# Shaping an antibody Fv against a SpoU-type methyltransferase

The target is a bacterial tRNA/rRNA methyltransferase SpoU type domain-containing protein: MVACAAMRSHVNLSHIVRTCGCFGISRVIACGAAGLHGRIARDGGLTVGLDVHRSLPPVLDRLRAEGFQLVGLEQTTHAERLFSFAFVPKTVLVVGNERTGLETDVLSRLDRVAEIPMAGLPHSLNAATSAAIAIYEYCRQHPAEGGVP

The starting Fv has these heavy (HC) and light (LC) chains: VH: QVQLQQSGPRLVRPSQTLSLTCAISGDSITSSGTRWSWIRQSPSRGLEWLGRTLYGSGAANDYAVSVKSRITVNPDTSRNQFTLQLNSVTPEDTALYYCAREVALEKGKLSWTFDYWGQGTLVTVSS VL: QSALTQPASVSGSPGQSITISCTGTSSDIGSGFGVNWYQQHPDKAPKVLLYEVSKRPSGVSSRFSGSKSGNTASLTISGLQAEDQADYHCSSYAPLRVWVFGGGTKLTVL

In silico complex, binder last:
């Protein structure tokens, strides 16, 4: 499952939904005035359950109570590197806004943080690219939950 | 200036419930990005984090595995305070108990620390 | 017992440098989460000395420095002074939003 902070544009959310569709991830949580570009999301917009909420913190508390481990994607000092990160099957990947990252109230709720060493600058496209890389790695580790055959 | 003032009994009998209160001044228990913890200290185990509460839904609390079956941390937003309840105490629960505020010292980063502590309450568990 | 291992005591003379070790596991110190150090004088609550391995809060002397390698974090105090005599505690944030502490180290300034 993927949970997204409010994105600056629908392009990134649409790419994330498309990626989830491709890898069989069935649910995406979005915040704020979320919408999809159908030409970008394609069949992912029809096969992925998109739940829209006002803010992440209450949703994250509920998901953790349901047994999900909350994993943030963020470049921070001493975050765990994705290539050695061991996901549990019940994982929520939490993706931040490209410019502001994850807000303090979201950060306070995370169980773990994974980072992807990148050469580029933080952009809105980087959020969707980061999510895609993390979704692929999760599915590599847990092909039964969704993933690459 | 943030201050944490502790109160509660200093002597508790075995099998009873240890109950302590931490009153907050200079900040709000509902402040964005804050977490509120209980930590105890004994000569044999040193510092031991017990649990915390976050403002929000009732599913926001975390507890150390060693006490998870016996502990409750309750926020009281109307009084700007939070409490520790530790059930079924034994003499091994004798310790100096602290409340503390958790914050990320750098906004937007994973820089969690305990920046303000209560004065400490030495609780003795004996008959 | 605490999950992090510190020496029970260390000593040094004024002006010397000393190092206090804190050894954990790949699940705490080695997991990439932050490591903090707290200074505690007798009958006082602990005070933040270092956070995120090596960062100093405002008001903490540059004589205090920190490092980490693998599952071991280190606090170094250079130019040792009498007021540095205290207990020093390491802590690691760990997966599932928990804290793990060391057993503490008593520093004696001779």
């Amino acid at each position: 499952m993927v949970a997204c902070a409010a994105m600056r544009s629908h392009v990134n959310l649409s790419h994330i939904v498309r990626t989830c569709g491709c890898f069989g991830i069935s649910r995406v949580i979005a915040c704020g005035a979320a919408g999809l570009h159908g030409r970008i999301a394609r069949d992912g917009g029809l096969t992925v359950g998109l739940d829209v909420h006002r803010s992440l913190p209450p949703v994250l508390d509920r998901l953790r109570a349901e047994g999900f481990q909350l994993v943030g994607l963020e470049q921070t000092t001493h975050a765990e590197r994705l290539f050695s990160f061991a996901f549990v099957p019940k994982t929520v990947l939490v993706v931040g806004n490209e410019r502001t990252g994850l807000e303090t109230d979201v950060l306070s709720r995370l169980d773990r943080v994974a980072e992807i060493p990148m050469a580029g600058l933080p952009h809105s496209l980087n959020a969707a690219t980061s999510a895609a890389i993390a979704i692929y790695e999760y599915c590599r580790q847990h092909p039964a939950e969704g993933g690459v055959p | 200036q943030v201050q944490l003032q502790q109160s509660g009994p200093r002597l508790v009998r075995p099998s009873q419930t240890l109950s302590l209160t931490c009153a907050i001044s200079g900040d709000s228990i509902t402040s964005s990005g804050t977490r509120w913890s209980w930590i105890r200290q004994s000569p044999s185990r040193g510092l031991e984090w017990l649990g915390r509460t976050l403002y929000g839904s009732g599913a926001a609390n975390d507890y150390a595995v060693s006490v998870k079956s016996r502990i409750t941390v309750n926020p009281d937003t109307s009084r700007n305070q939070f409490t520790l309840q530790l059930n079924s105490v034994t003499p091994e629960d004798t310790a100096l108990y602290y409340c503390a505020r958790e914050v990320a010292l750098e906004k937007g980063k994973l820089s969690w620390t305990f920046d303000y502590w209560g004065q400490g309450t030495l609780v003795t568990v004996s008959s | 017992q605490s999950a992090l291992t510190q020496p029970a005591s260390v000593s040094g003379s004024p002006g010397q440098s000393i190092t206090i070790s804190c050894t954990g596991t790949s699940s705490d110190i080695g997991s990439g989460f932050g490591v903090n150090w707290y200074q505690q004088h007798p009958d006082k609550a602990p005070k933040v000395l270092l956070y995120e391995v090596s960062k100093r809060p405002s008001g903490v002397s540059s004589r205090f420095s920190g490092s980490k390698s693998g599952n071991t974090a280190s606090l170094t105090i250079s130019g040792l002074q009498a007021e540095d005599q205290a207990d020093y505690h390491c802590s690691s944030y760990a997966p599932l939003r928990v804290w793990v502490f060391g057993g503490g180290t008593k520093l004696t300034v001779l």

Numbering is sequential along each chain. The target site spans helical residues around D61 and S108, a loop from T76 to E80, and the stretch from D111 to V113. All structures and binding outcomes here are computed predictions, with no assay behind them. Each variant is compared with the parent sequence, meaning the best design so far.

## Around the target's D105 helix and D111 to V113

Problem: Do HC G33R and LC V53Y weaken or strengthen association with the target?

Solution: They are predicted to weaken it greatly. In the parent, HC G33 makes a backbone hydrogen bond to target D105, and LC V53 rests against target H78. The variant has no reliable placement. Either larger side chain might crowd the interface.

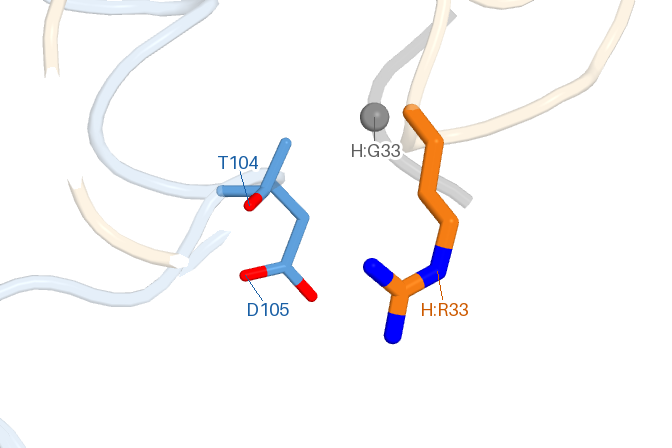
HC G33R beside target T104 and D105, with the old side chain gray, the new one orange and the target blue. These views use one predicted model apiece and draw its polar contacts as dashes; the text goes by what most predictions agree on, which may be fewer bonds.

Problem: Give me a call on HC W112Q, LC F33H and LC L96K: keep, cut, or indifferent?

Solution: Cut; predicted binding worsens sharply. In the parent, HC W112 meets target S108, LC F33 meets target R112, and LC L96 meets target Q69 and D111. Making all three more polar may sacrifice useful packing, though no dependable complex emerges to check.

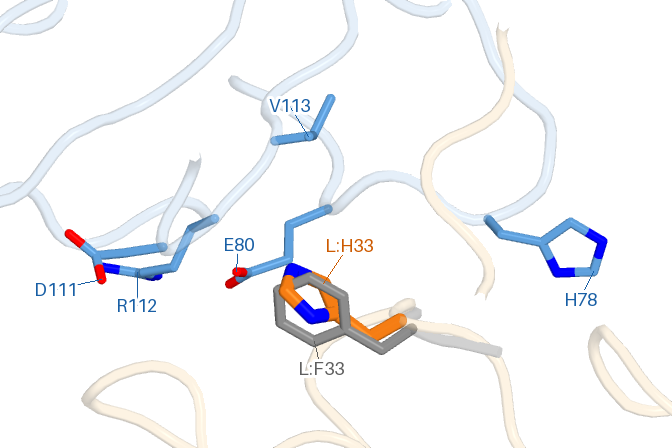
LC F33H near target H78, E80 and R112.

Problem: After HC G108D and LC G34Y, how well does this Fv bind?

Solution: Far less well, by prediction, and its position is uncertain. The parent's HC G108 grazes target E74, L102, T104 and L107, while LC G34 grazes target H78. Replacing glycines may cost room or backbone freedom, and aspartate could repel target E74.

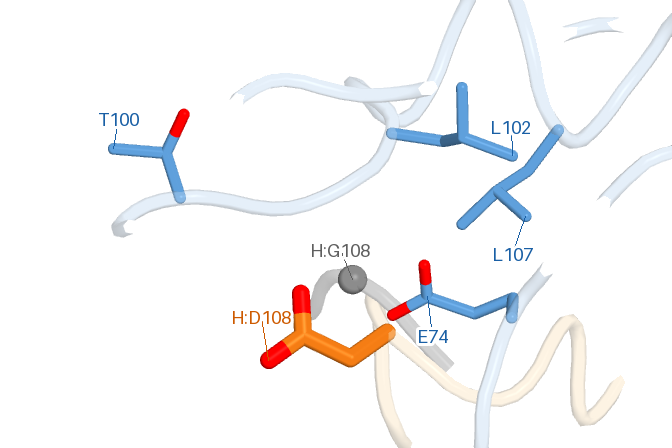
HC G108D laid onto the parent's pose near target E74, L102 and L107.

Problem: What happens to binding with HC S32D, LC F33Y and LC P95T?

Solution: Predicted binding improves, and this variant becomes the parent sequence. LC Y33 keeps the ring's contact with target R112 and adds hydrogen bonds to target E80 and the V113 backbone. Nearby, LC L96 gains packing against target R112 and V113, and LC E52 hydrogen-bonds to target H78.

There are apparent costs. HC D32 trades a hydrogen bond to target D105 for a close like charge, and HC G33 loses its bond there too. LC T95 gives up proline's contact with target R112 and only brushes D111. Tyrosine's hydroxyl plausibly outweighs these, but the mutations are not separated.

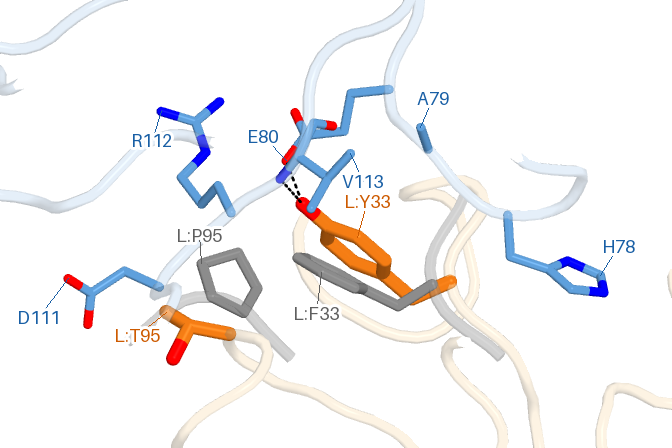
LC F33Y and LC P95T with target E80, D111, R112 and V113.

## The heavy-chain loops and the target helices

Problem: Are HC D32I, HC L54V and HC G108D tolerated without loss of affinity?

Solution: No, much predicted affinity is lost, and no convincing complex forms. Removing the HC D32 charge beside target D105 does not rescue the combination. Valine may reach target R109 less well than HC L54 does, and aspartate again replaces a glycine lying near target L107.

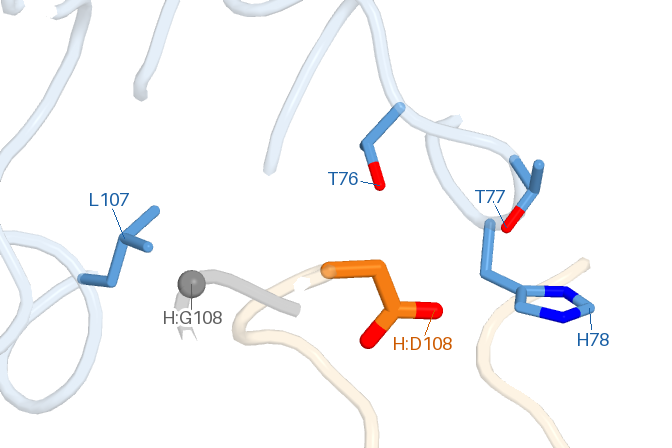
HC G108D laid onto the parent's pose near target T76, H78 and L107.

Problem: Is the variant with HC A60V and HC A104L a stronger binder than the parent sequence?

Solution: Yes, it is modelled as stronger, and both mutations carry forward. HC A60 only skims target D61 and R64, whereas valine packs against D61. HC A104 has no lasting contact, whereas leucine reaches target L107. LC Y33 also gains contact with target A79. The larger nonpolar side chains seem to fill gaps that alanine leaves.

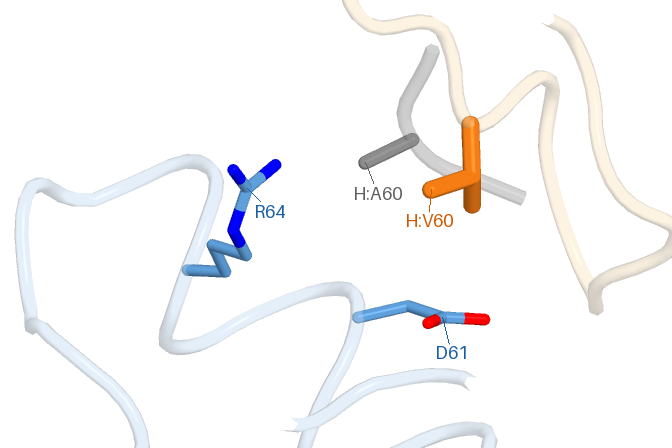
HC A60V beside target D61 and R64.

Problem: Do HC L54W and HC G108V weaken or strengthen the association?

Solution: They weaken it in the prediction. Tryptophan keeps leucine's contact with target R109 and adds S108, while valine presses on target T76, which glycine only grazes. However, HC R35 loses its hydrogen bond to the target S108 backbone, and HC Y55 its backbone hydrogen bond to target R109. Those losses may outweigh both the added packing and the separation of HC D32 from target D105.

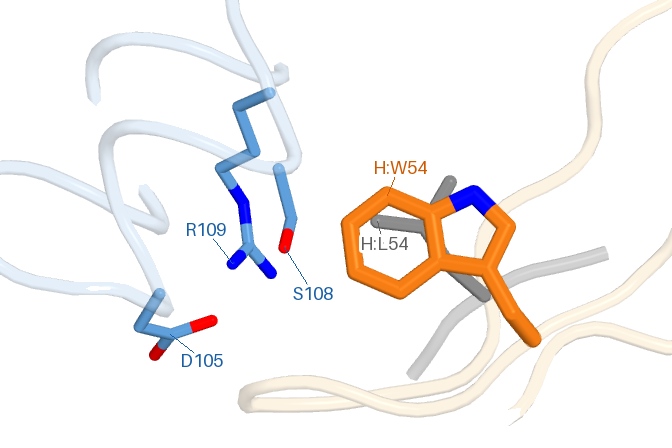
HC L54W near target D105, S108 and R109.

Problem: What is your call on HC S31T with LC A94I: keep, cut, or indifferent?

Solution: Keep; computed binding improves, giving a new parent sequence. Neither position steadily touches the target before or after, and LC Y33 loses its packing against target A79. The contacts do not explain this gain.

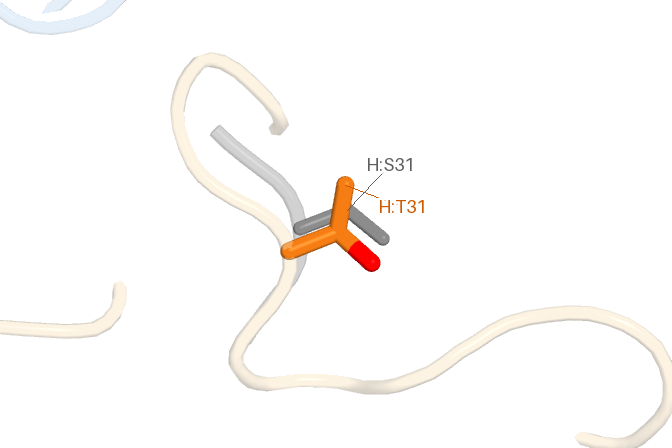
HC S31T, with no target residue close enough to draw.

## The light-chain contacts and their heavy-chain neighbours

Problem: After HC R35S, HC L104I and LC Y33F, how well does the Fv bind?

Solution: It is expected to bind far less well, and cannot be placed reliably. Serine probably cannot reach the target S108 backbone as HC R35 does. Isoleucine reshapes the side chain facing target L107, and phenylalanine lacks the hydroxyl that LC Y33 offers target E80 and V113. Any of these could contribute.

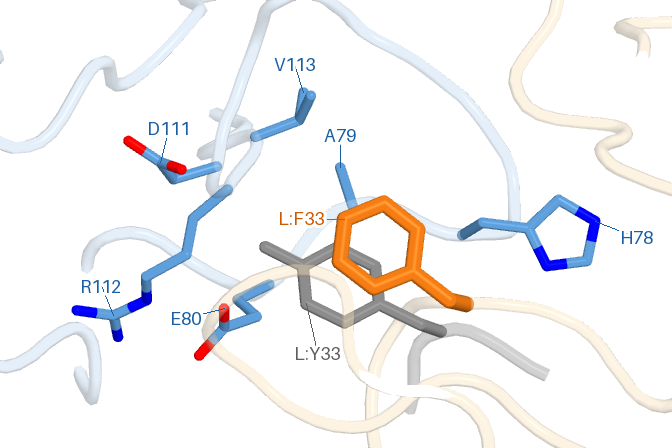
LC Y33F near target E80, R112 and V113.

Problem: What happens to binding when the Fv carries HC L110M and LC T95S?

Solution: Predicted binding deteriorates badly. At HC position 110, methionine keeps target V113 but exchanges T76 and A79 for L107. At LC position 95, serine meets target R112 instead of D111, and neighbouring LC L96 loses its packing against target R112 and V113. The fit along this strand appears to loosen.

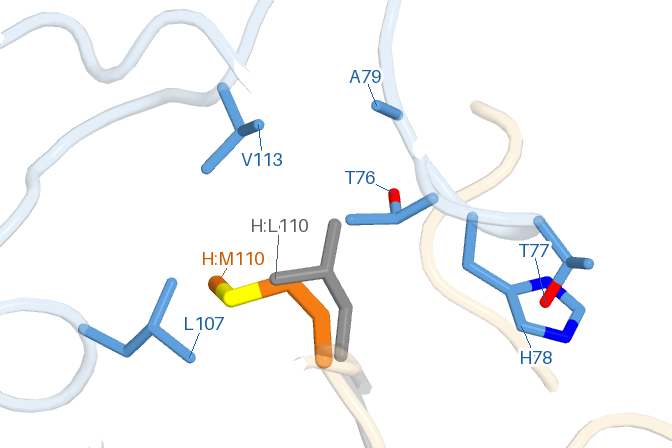
HC L110M among target T76, A79, L107 and V113.

Problem: Are HC S111A and LC T95S tolerated without loss of affinity?

Solution: No, modelled affinity falls steeply. HC position 111 makes no steady contact either way, and HC L110 gains contact with target H78. LC S95 only brushes target D111, where threonine packs. Threonine's methyl group may matter, although an indirect effect of HC S111A remains possible.

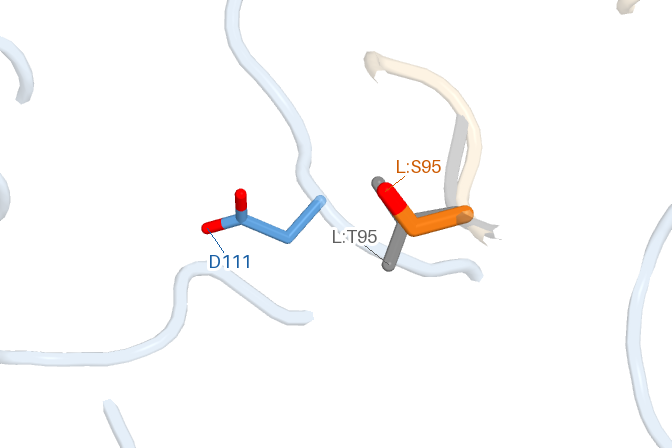
LC T95S beside target D111.

Problem: Does the variant with HC G108R and LC Y33F bind more strongly than the parent sequence?

Solution: No, it is predicted to be much weaker. LC F33 loses both of tyrosine's hydrogen bonds and its packing, just skimming target E80. HC R108 makes only glancing contact with target Q75 and T76, as glycine does with T76 and L107. Elsewhere, HC S57 loses its backbone hydrogen bond to target D61, while HC A59 and HC L104 release target A65 and L107. A new salt bridge from HC K107 to target E103 apparently cannot compensate.

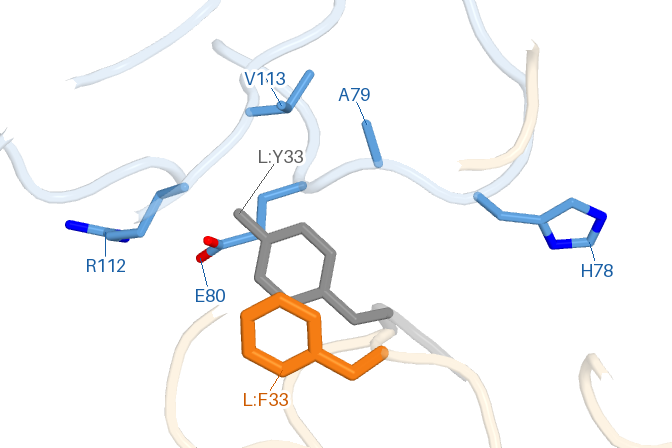
LC Y33F with target A79, E80, R112 and V113.

Problem: Do HC T113P and LC T95S weaken or strengthen the association?

Solution: They greatly weaken the computed association. HC position 113 has no steady contact before or after, though proline could reshape its loop. LC S95 again scarcely reaches target D111. HC W112 gains target L107, but the same HC S57, A59 and L104 contacts disappear, suggesting a wider shift.

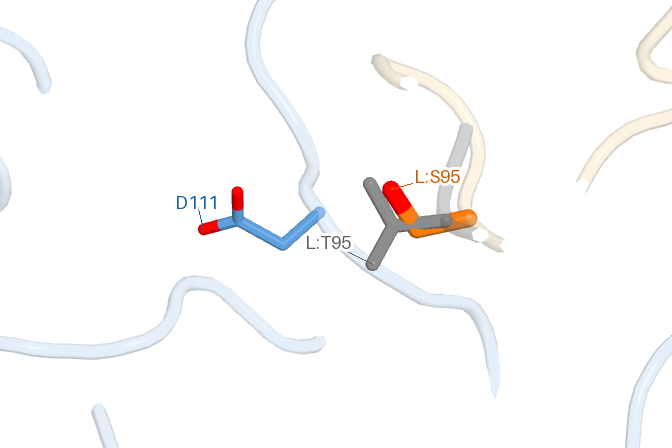
LC T95S next to target D111.

## The surface between target D61 and S108

Problem: Give me a call on HC R35G with HC G56L: keep, cut, or indifferent?

Solution: Cut; predicted binding is far worse, with no trustworthy placement. Glycine removes the HC R35 side chain that packs against and hydrogen-bonds to target S108. Leucine may crowd target D61 and R109, which HC G56 lightly touches.

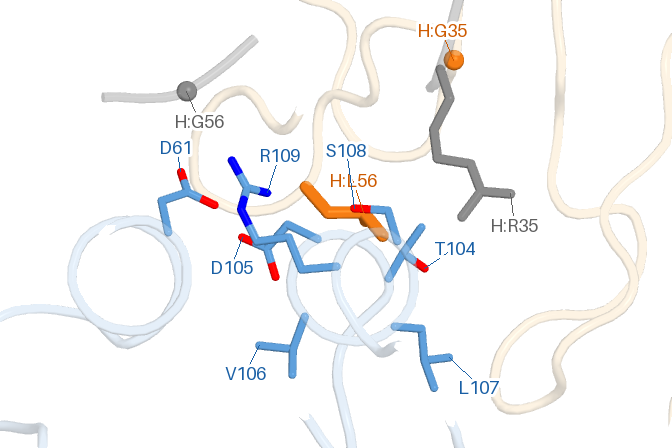
HC G56L and HC R35G laid onto the parent's pose near target D61, S108 and R109.

## The whole interface

The best design carries HC S31T, S32D, A60V and A104L with LC F33Y, A94I and P95T, and is predicted to bind far better than the start: VH: QVQLQQSGPRLVRPSQTLSLTCAISGDSITTDGTRWSWIRQSPSRGLEWLGRTLYGSGAVNDYAVSVKSRITVNPDTSRNQFTLQLNSVTPEDTALYYCAREVLLEKGKLSWTFDYWGQGTLVTVSS VL: QSALTQPASVSGSPGQSITISCTGTSSDIGSGYGVNWYQQHPDKAPKVLLYEVSKRPSGVSSRFSGSKSGNTASLTISGLQAEDQADYHCSSYITLRVWVFGGGTKLTVL

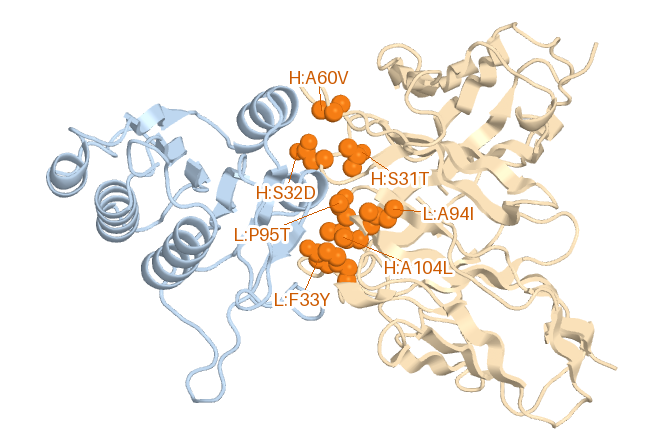
The final complex, with the target pale blue, the binder pale orange and the mutated side chains as orange spheres.

On the light chain, the predictions favor a hydroxyl-bearing ring at LC Y33 for target E80, R112 and V113, with LC T95 and L96 packed around target D111. LC R97 stays against target R64 and R109, although it is never varied.

On the heavy chain, they favor the long reach of HC R35 and the ring of HC W112 at target S108. Moderate nonpolar side chains supply further packing: HC L54 on target R109, HC V60 on target D61, HC L104 on target L107, and HC L110 on target T76, A79 and V113. Acidic HC D62 pairs with target R64.

The predictions argue against replacing HC G108, shortening HC R35, removing the LC Y33 hydroxyl, or trimming LC T95 to serine. Each warning recurs across variants, but remains an inference because no mutation is tried alone.